# Designing a minibinder against a Cobetia protein

The target was a TIGR02444 family protein from Cobetia.

Target sequence: MGAYSIGLWDYALSLYALPGEVGSAGNPQPTPDMMSTCLLLQDEAGLDVCELLWIHWLSAHGIALAASPTRLLEDVRDWQGWMTGMLRERRRQLKQELTTLPATQAPAAVQRMERLYQQLKACELSAEQETLAQLEELSPALSSAEGATGLRAPFAHVADPLQAFQQSLALLSGKTTLAVGDHPSARALRRLALARVPAGA

Starting binder: SEERKQRAFERVRELIDEAVEIDDNAEAIALVEEADELYDENHPDDDNPPRYLQILRLQLEAAGDDPERRAAIREAVRSSGVFRPGS

Structure prediction before any mutation:
Amino acid sequence: MGAYSIGLWDYALSLYALPGEVGSAGNPQPTPDMMSTCLLLQDEAGLDVCELLWIHWLSAHGIALAASPTRLLEDVRDWQGWMTGMLRERRRQLKQELTTLPATQAPAAVQRMERLYQQLKACELSAEQETLAQLEELSPALSSAEGATGLRAPFAHVADPLQAFQQSLALLSGKTTLAVGDHPSARALRRLALARVPAGA
Amino acid sequence: SEERKQRAFERVRELIDEAVEIDDNAEAIALVEEADELYDENHPDDDNPPRYLQILRLQLEAAGDDPERRAAIREAVRSSGVFRPGS
Repeated sequence: MGAYSIGLWDYALSLYALPGEVGSAGNPQPTPDMMSTCLLLQDEAGLDVCELLWIHWLSAHGIALAASPTRLLEDVRDWQGWMTGMLRERRRQLKQELTTLPATQAPAAVQRMERLYQQLKACELSAEQETLAQLEELSPALSSAEGATGLRAPFAHVADPLQAFQQSLALLSGKTTLAVGDHPSARALRRLALARVPAGA
Repeated sequence: SEERKQRAFERVRELIDEAVEIDDNAEAIALVEEADELYDENHPDDDNPPRYLQILRLQLEAAGDDPERRAAIREAVRSSGVFRPGS
């Protein structure tokens, strides 16, 4: 095993738990945590949260993408399409059904369906954990700090974490955190790009 | 209504604050599960709910009765702004 100081799953949990921003004059729309920020990016900008967490984790270890990862990610993206994506669609459909069900007329049915909803939420999270495990397996092995002068394609060393993340994001999705504006997605990308998981987490 | 959503939001915070102070790990996990269900029940239009509560539950499950891990979780929740109303 290489020199990664923390596994991707544990890194994602630590990043997710970072506090969001409290509302202020310059940012009136508070977010409760970094996970909510990532979900906003998924829904509003079409970005894959697991891939964002992956490049963020790589950036914390001085690694960026230097070429398109499309071929590298082919199997993981296929897995997500038929597993994670399908679970999310079923969960969202069930939520929609729950909002139309008259609870005063069918309280037991509502309770049973709410329990099913919680089970789908748990399955979706487990599928995301598997996605992160697969992304970690695709990541370059770090032999030693002295011997790690070249990484296999599409990876490269980039010491500055912000630069590494921005470079990887551009290759992964064509998005950039340098975009100017008050659009929630642009603010969310900037917030994520600047977020740092504390050492020893 | 918006008032009901706000009350549930505040109650979620109370539940997680209580959960991290309880010594009984199973009871702590049950409080976090209650908070998660309460949020979903009172935010019917939110089909992309925050995953913080699921993550907290997983952290408590992994910690078990380990007092150092429980203390770290407690400090993380205490310092977090999640589910707190704006100032």

Every effect on binding here was judged from a predicted interface, so structures and outcomes alike were computed rather than measured.

## Helix 2, the following loop and the start of helix 3

The first mutant was N48V+P50Y+Q54W. In the starting binder, the initial baseline, N48 touched target L39 and hydrogen-bonded to target D43, P50 grazed target S36, and Q54 lay against target K121 and L125, hydrogen-bonding to the K121 backbone. Computed binding went down sharply. The binder shifted, and although Y50 reached target R91 and K121, the hydrogen bonds from positions 48 and 54 vanished. Extra packing apparently could not replace them.

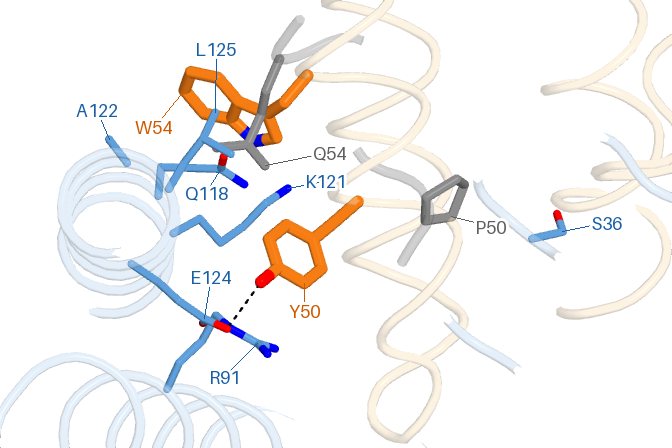
Q54W and P50Y near target S36, R91, K121 and L125, with old side chains gray, new ones orange and target residues blue. In every panel, a dashed line is a polar contact in that particular model; the text follows the consensus of the predictions, so the two can differ.

P44W+R51F replaced a proline resting on target T99 and an arginine that touched target M35 and formed salt bridges with E124 and E128, despite the positive R88 and R91 nearby. Computed binding went down. In a shifted pose, W44 found no steady partner, while F51 lay against target K121, E124 and L125. Losing the salt bridges probably contributed.

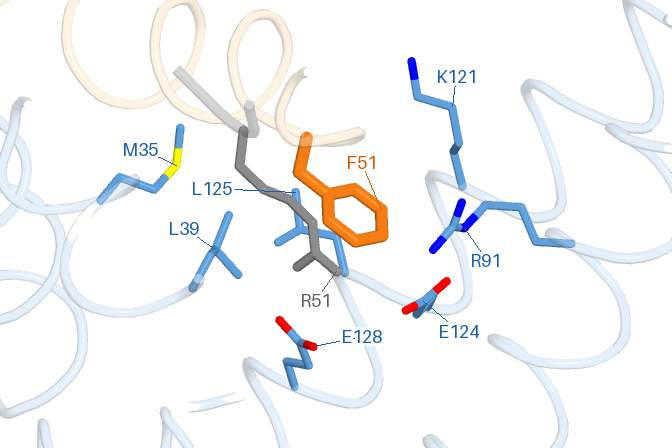
R51F among target M35, K121, E124, L125 and E128.

D36W+R51I changed the same arginine along with binder D36, which formed a salt bridge with target K121. Computed binding fell steeply. The binder could not be placed reliably, leaving no contacts to explain the fall, though removing charge pairs was a plausible cause.

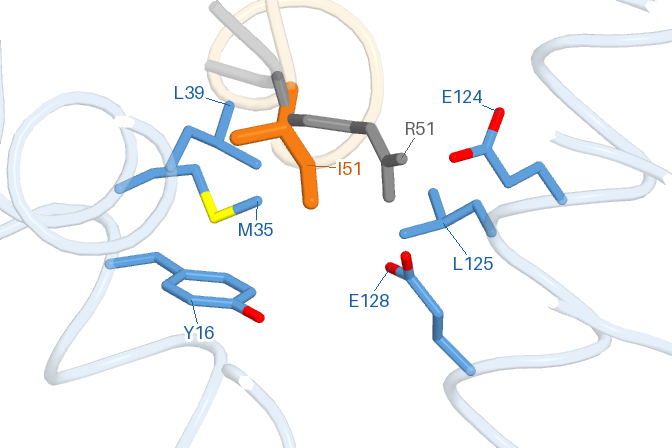
R51I laid onto the baseline pose, near target M35, E124 and E128.

In D36W+P49W, the mutation opposite target K121 was joined by one at a proline that skimmed target L39, R91, Y117 and K121. Again computed binding went far down, with no dependable pose. The shared D36W became a suspect, but it was never tested alone.

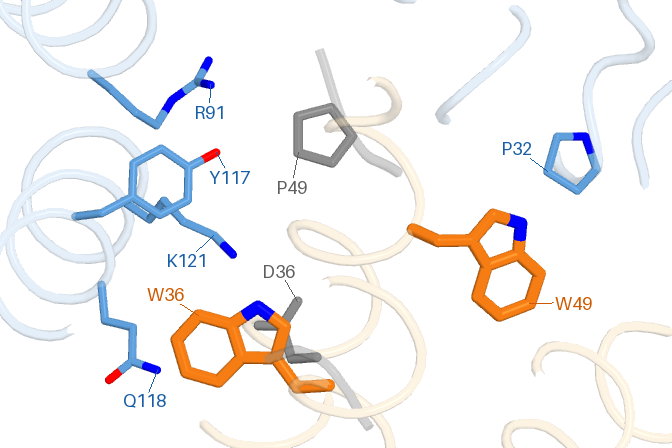
D36W and P49W beside target R91, Y117 and K121.

Next came D40A+P49F+D66N. Binder D40 rested on target Y117, hydrogen-bonded to Q118 and paired with K121; binder P49 made only glancing contact and D66 nothing steady. A large drop in computed binding followed. The pose was too uncertain to interpret, although alanine could not have supplied the aspartate's polar contacts.

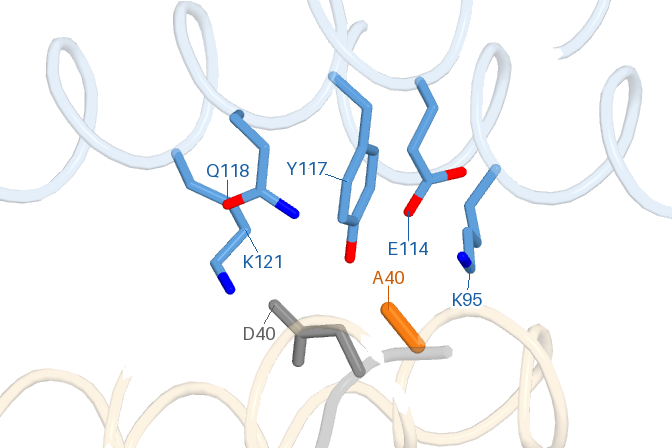
D40A facing target Y117, Q118 and K121.

P50A+Q54R+I55E altered the proline near target S36, the glutamine bonded to the target's K121 backbone, and an isoleucine nestled against target L13 and Y16. Computed binding dropped heavily. The binder moved, A50 had no stable contact, and R54 kept only target L125. E55 sat against target Y16 and M35, close to E128. The missing backbone bond and an acid placed beside another acid were both likely penalties.

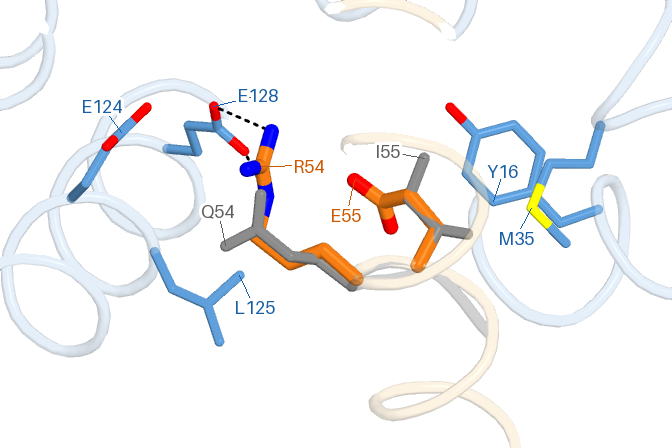
Q54R and I55E near target Y16, M35, L125 and E128, with the old binder laid onto the new pose.

## Around the target's first helix and K121

P49D+A62R+V82R changed the lightly engaged P49, an alanine without steady target contact, and a valine lying on target P32 and D33. Computed binding went up, and this mutant became the baseline. In a shifted pose, R62 formed a salt bridge with target D10, touched L13, and hydrogen-bonded to S14 and the A201 backbone. Binder R82 paired with target D33 and hydrogen-bonded to S36, while binder D49 had no regular partner. The arginines probably helped by reaching target acids, though their effects were not separated.

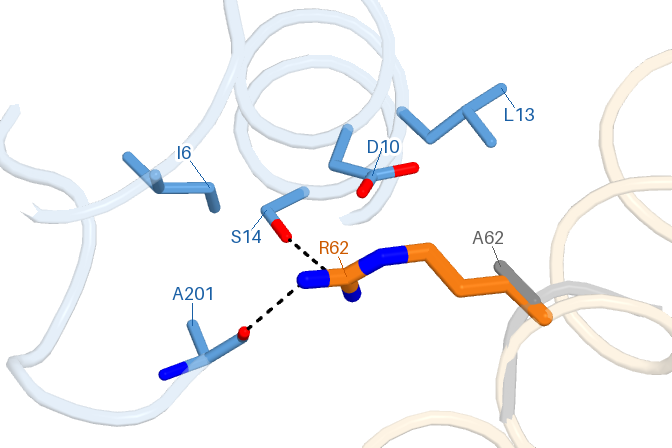
A62R near target D10, L13, S14 and A201, with the old binder laid onto the new pose.

E41S+L58A replaced a glutamate close to target E114 and a leucine contacting target W9, L13 and L125. Computed binding rose, and both mutations were kept. S41 brushed target K95 and E114, and A58 retained only target L13. Relief of repulsion between the glutamates was a likely reason; the contacts did not show whether the smaller alanine helped.

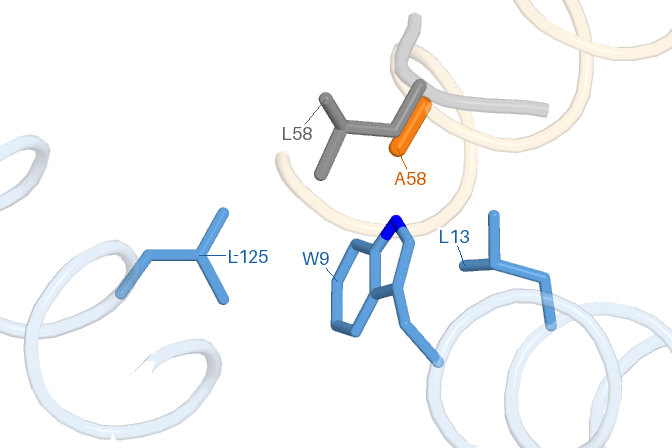
L58A beside target W9, L13 and L125.

Q54E+I73T combined a change at the glutamine bonded to target K121 with one at a helix 4 residue lacking steady target contact. It sent computed binding far down. E54 touched only target L125, T73 stayed unengaged, and binder R62 lost its salt bridge to target D10. Charged glutamate cannot donate a hydrogen bond as glutamine's amide can, which probably explained the lost backbone bond, although T73 might also have disturbed the binder's fold.

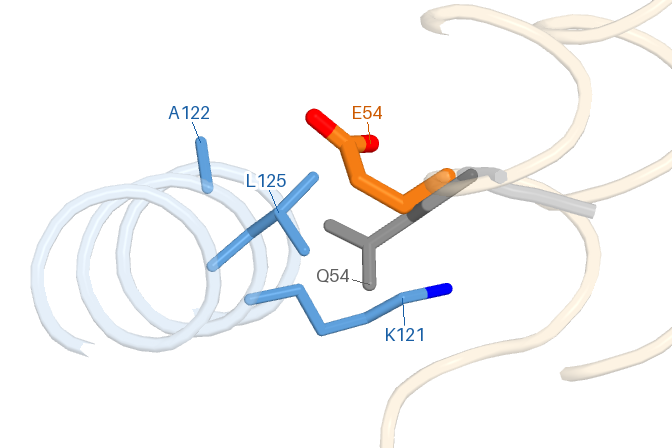
Q54E beside target K121, A122 and L125.

A72I+A76S altered helix 4 alanines that met target A17, A72 only faintly. Computed binding went up, and the pair entered the baseline. I72 rested against target A201, while S76 kept its contact with target A17 and added a hydrogen bond to that backbone. These gains seemingly outweighed the loss of hydrogen bonds from binder R69 and S79 to the target backbone.

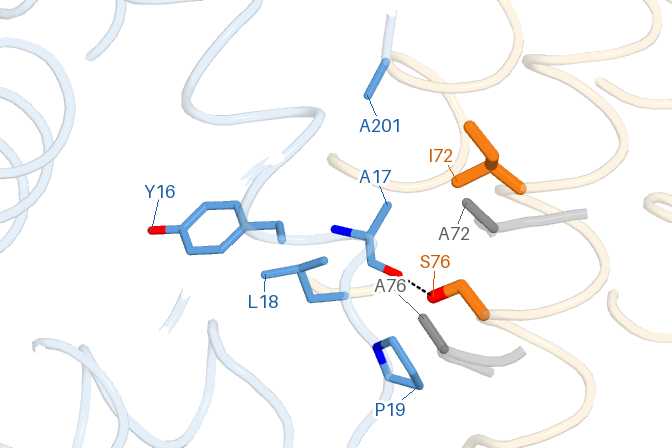
A72I and A76S near target A17, P19 and A201.

## The Y117 patch and contacts along helix 3

In D40S+L53G+V77I, only D40 had steadily engaged the target, at Y117, Q118 and K121 and through a backbone hydrogen bond with K95. Computed binding plunged. No trustworthy pose emerged, so the cause stayed open: the aspartate's contacts may have been missed, or flexible glycine may have destabilized helix 3.

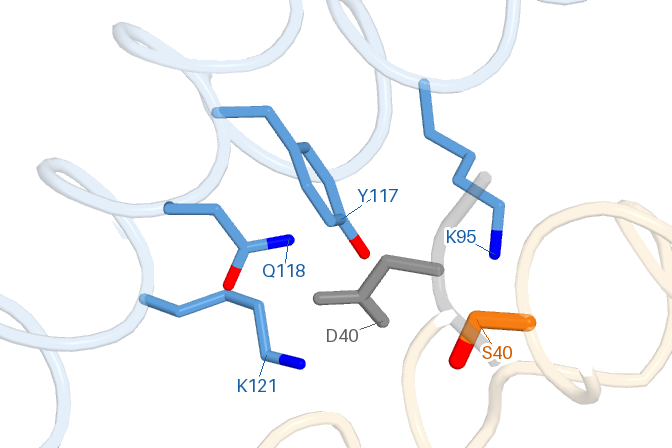
D40S among target K95, Y117, Q118 and K121.

I55M+R82E exchanged the isoleucine against target L13, Y16 and M35 and the arginine bonded to target D33 and S36. Computed binding went down by a wide margin. M55 kept its neighbors and added target W9, while E82 held target S36 but lost the salt bridge. Charge reversal near target D33 was the likelier cause, though methionine may also have fitted less well.

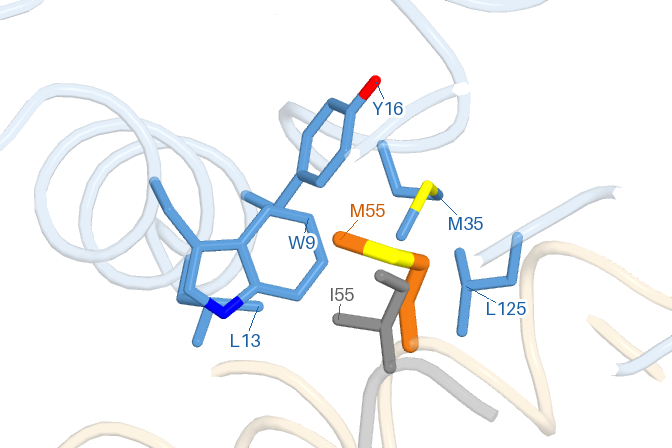
I55M among target W9, L13, Y16 and M35.

D40W+S41K+R51Y replaced the aspartate paired with target K121, a serine now hydrogen-bonded to target E114, and the arginine bridging target E124 and E128. Computed binding held about level, and the baseline stayed. W40 spread over target L98, E114, Y117 and Q118, and K41 formed a salt bridge with target E114. Y51 touched target Y16, M35 and L125 and hydrogen-bonded to E128, which phenylalanine could not do. The new contacts apparently offset the lost ones, so neither D40 nor R51 was irreplaceable.

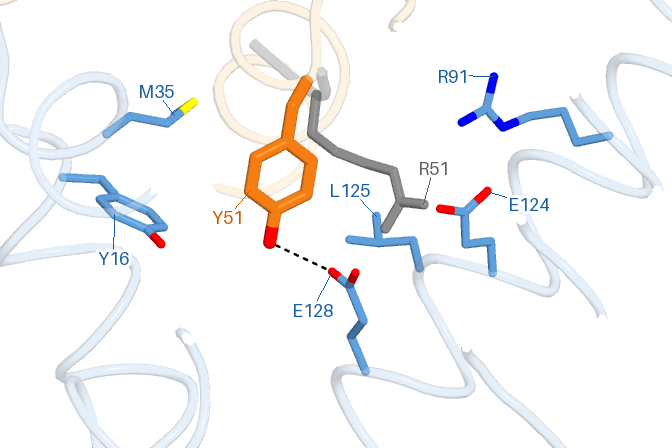
R51Y among target Y16, M35, L125 and E128.

D40S+Q54E+R82V changed the binder's aspartate and glutamine at target K121 and its arginine at target D33. The fall in computed binding was large. S40 and V82 scarcely reached the target, and E54 again lacked the backbone bond. A new salt bridge from binder D49 to target K121 seemed too little to cover these losses.

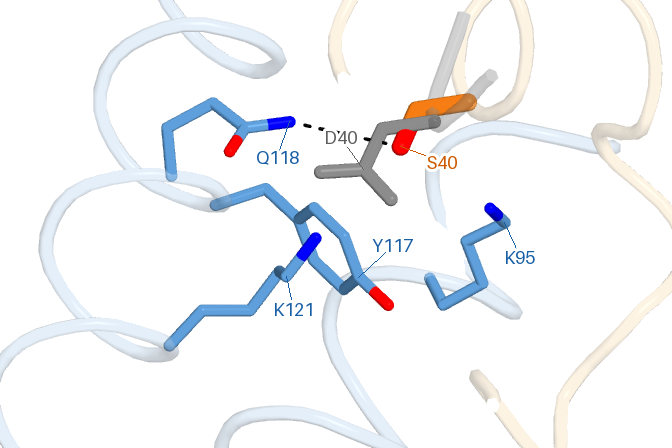
D40S near target K95, Y117, Q118 and K121.

D40V+R62K+R69K altered the same aspartate, the arginine bonded to target D10, S14 and A201, and another that grazed target G200 and A201. Computed binding declined. V40 kept only target Y117, K62 touched target D10 and L13 without polar bonds, and K69 had no lasting contact. Lysine probably could not reproduce the hydrogen bonding of arginine's broad tip, though D40V may have shared the blame.

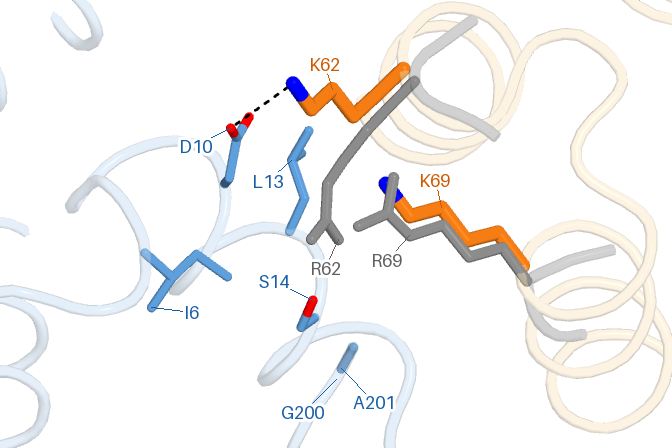
R62K and R69K near target D10, S14, G200 and A201.

D36N+Y52F modified the aspartate that formed a salt bridge with target K121 and a tyrosine resting on target M35. Computed binding was essentially unchanged, and neither mutation was kept. N36 hydrogen-bonded to target K121 and F52 still met target M35, suggesting that a neutral polar group and a plain aromatic ring sufficed.

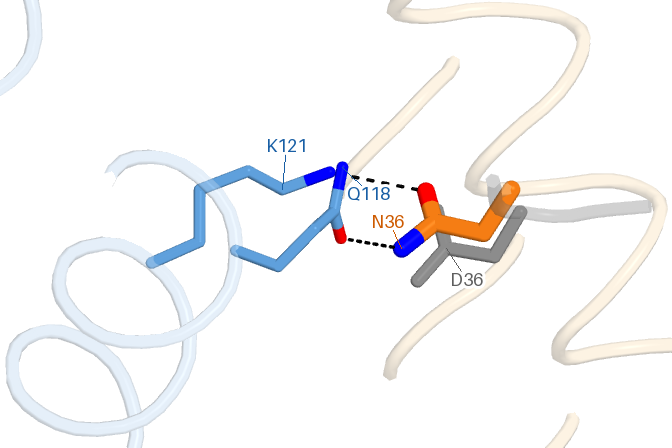
D36N beside target Q118 and K121.

## The whole interface

The best design carried E41S+P49D+L58A+A62R+A72I+A76S+V82R, and its computed binding was far above that of the start.

Final binder: SEERKQRAFERVRELIDEAVEIDDNAEAIALVEEADELYDSNHPDDDNDPRYLQILRAQLERAGDDPERRAIIRESVRSSGRFRPGS

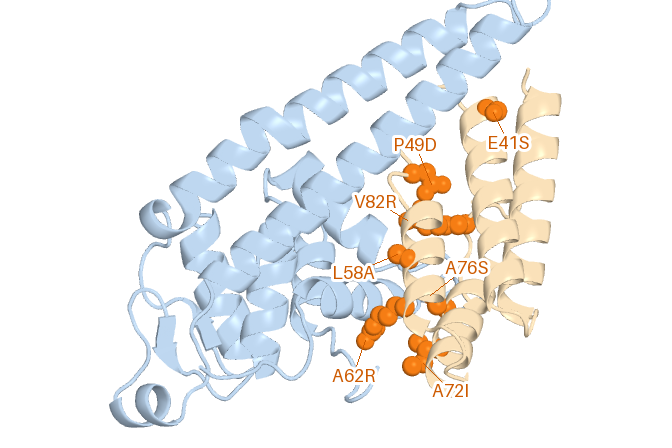
The final complex, with the target pale blue, the binder pale orange and side chains that differ from the start as orange spheres.

The predictions favored a binder that matched this target's scattered charges around a hydrophobic center. That meant arginines at binder positions 62 and 82 for target D10 and D33, and serine rather than an acid at 41, opposite target E114. Binder position 36 accepted aspartate or asparagine for target K121. Binder D40 suited target Y117, Q118 and K121, and binder R51 suited target E124 and E128, although tryptophan and tyrosine, respectively, were tolerated together with K41.

At the center, the predictions favored glutamine at 54 for the target's K121 backbone, isoleucine at 55 against target L13, Y16 and M35, and an aromatic ring at 52. Binder I72 and S76 extended the contact around target A201 and A17.

The changes to avoid, all inferred from combined mutations, were replacing Q54, placing acids at 55 or 82, putting tryptophan at 36, and giving up polar contacts at 40, 51 or 62 without new interactions to compensate.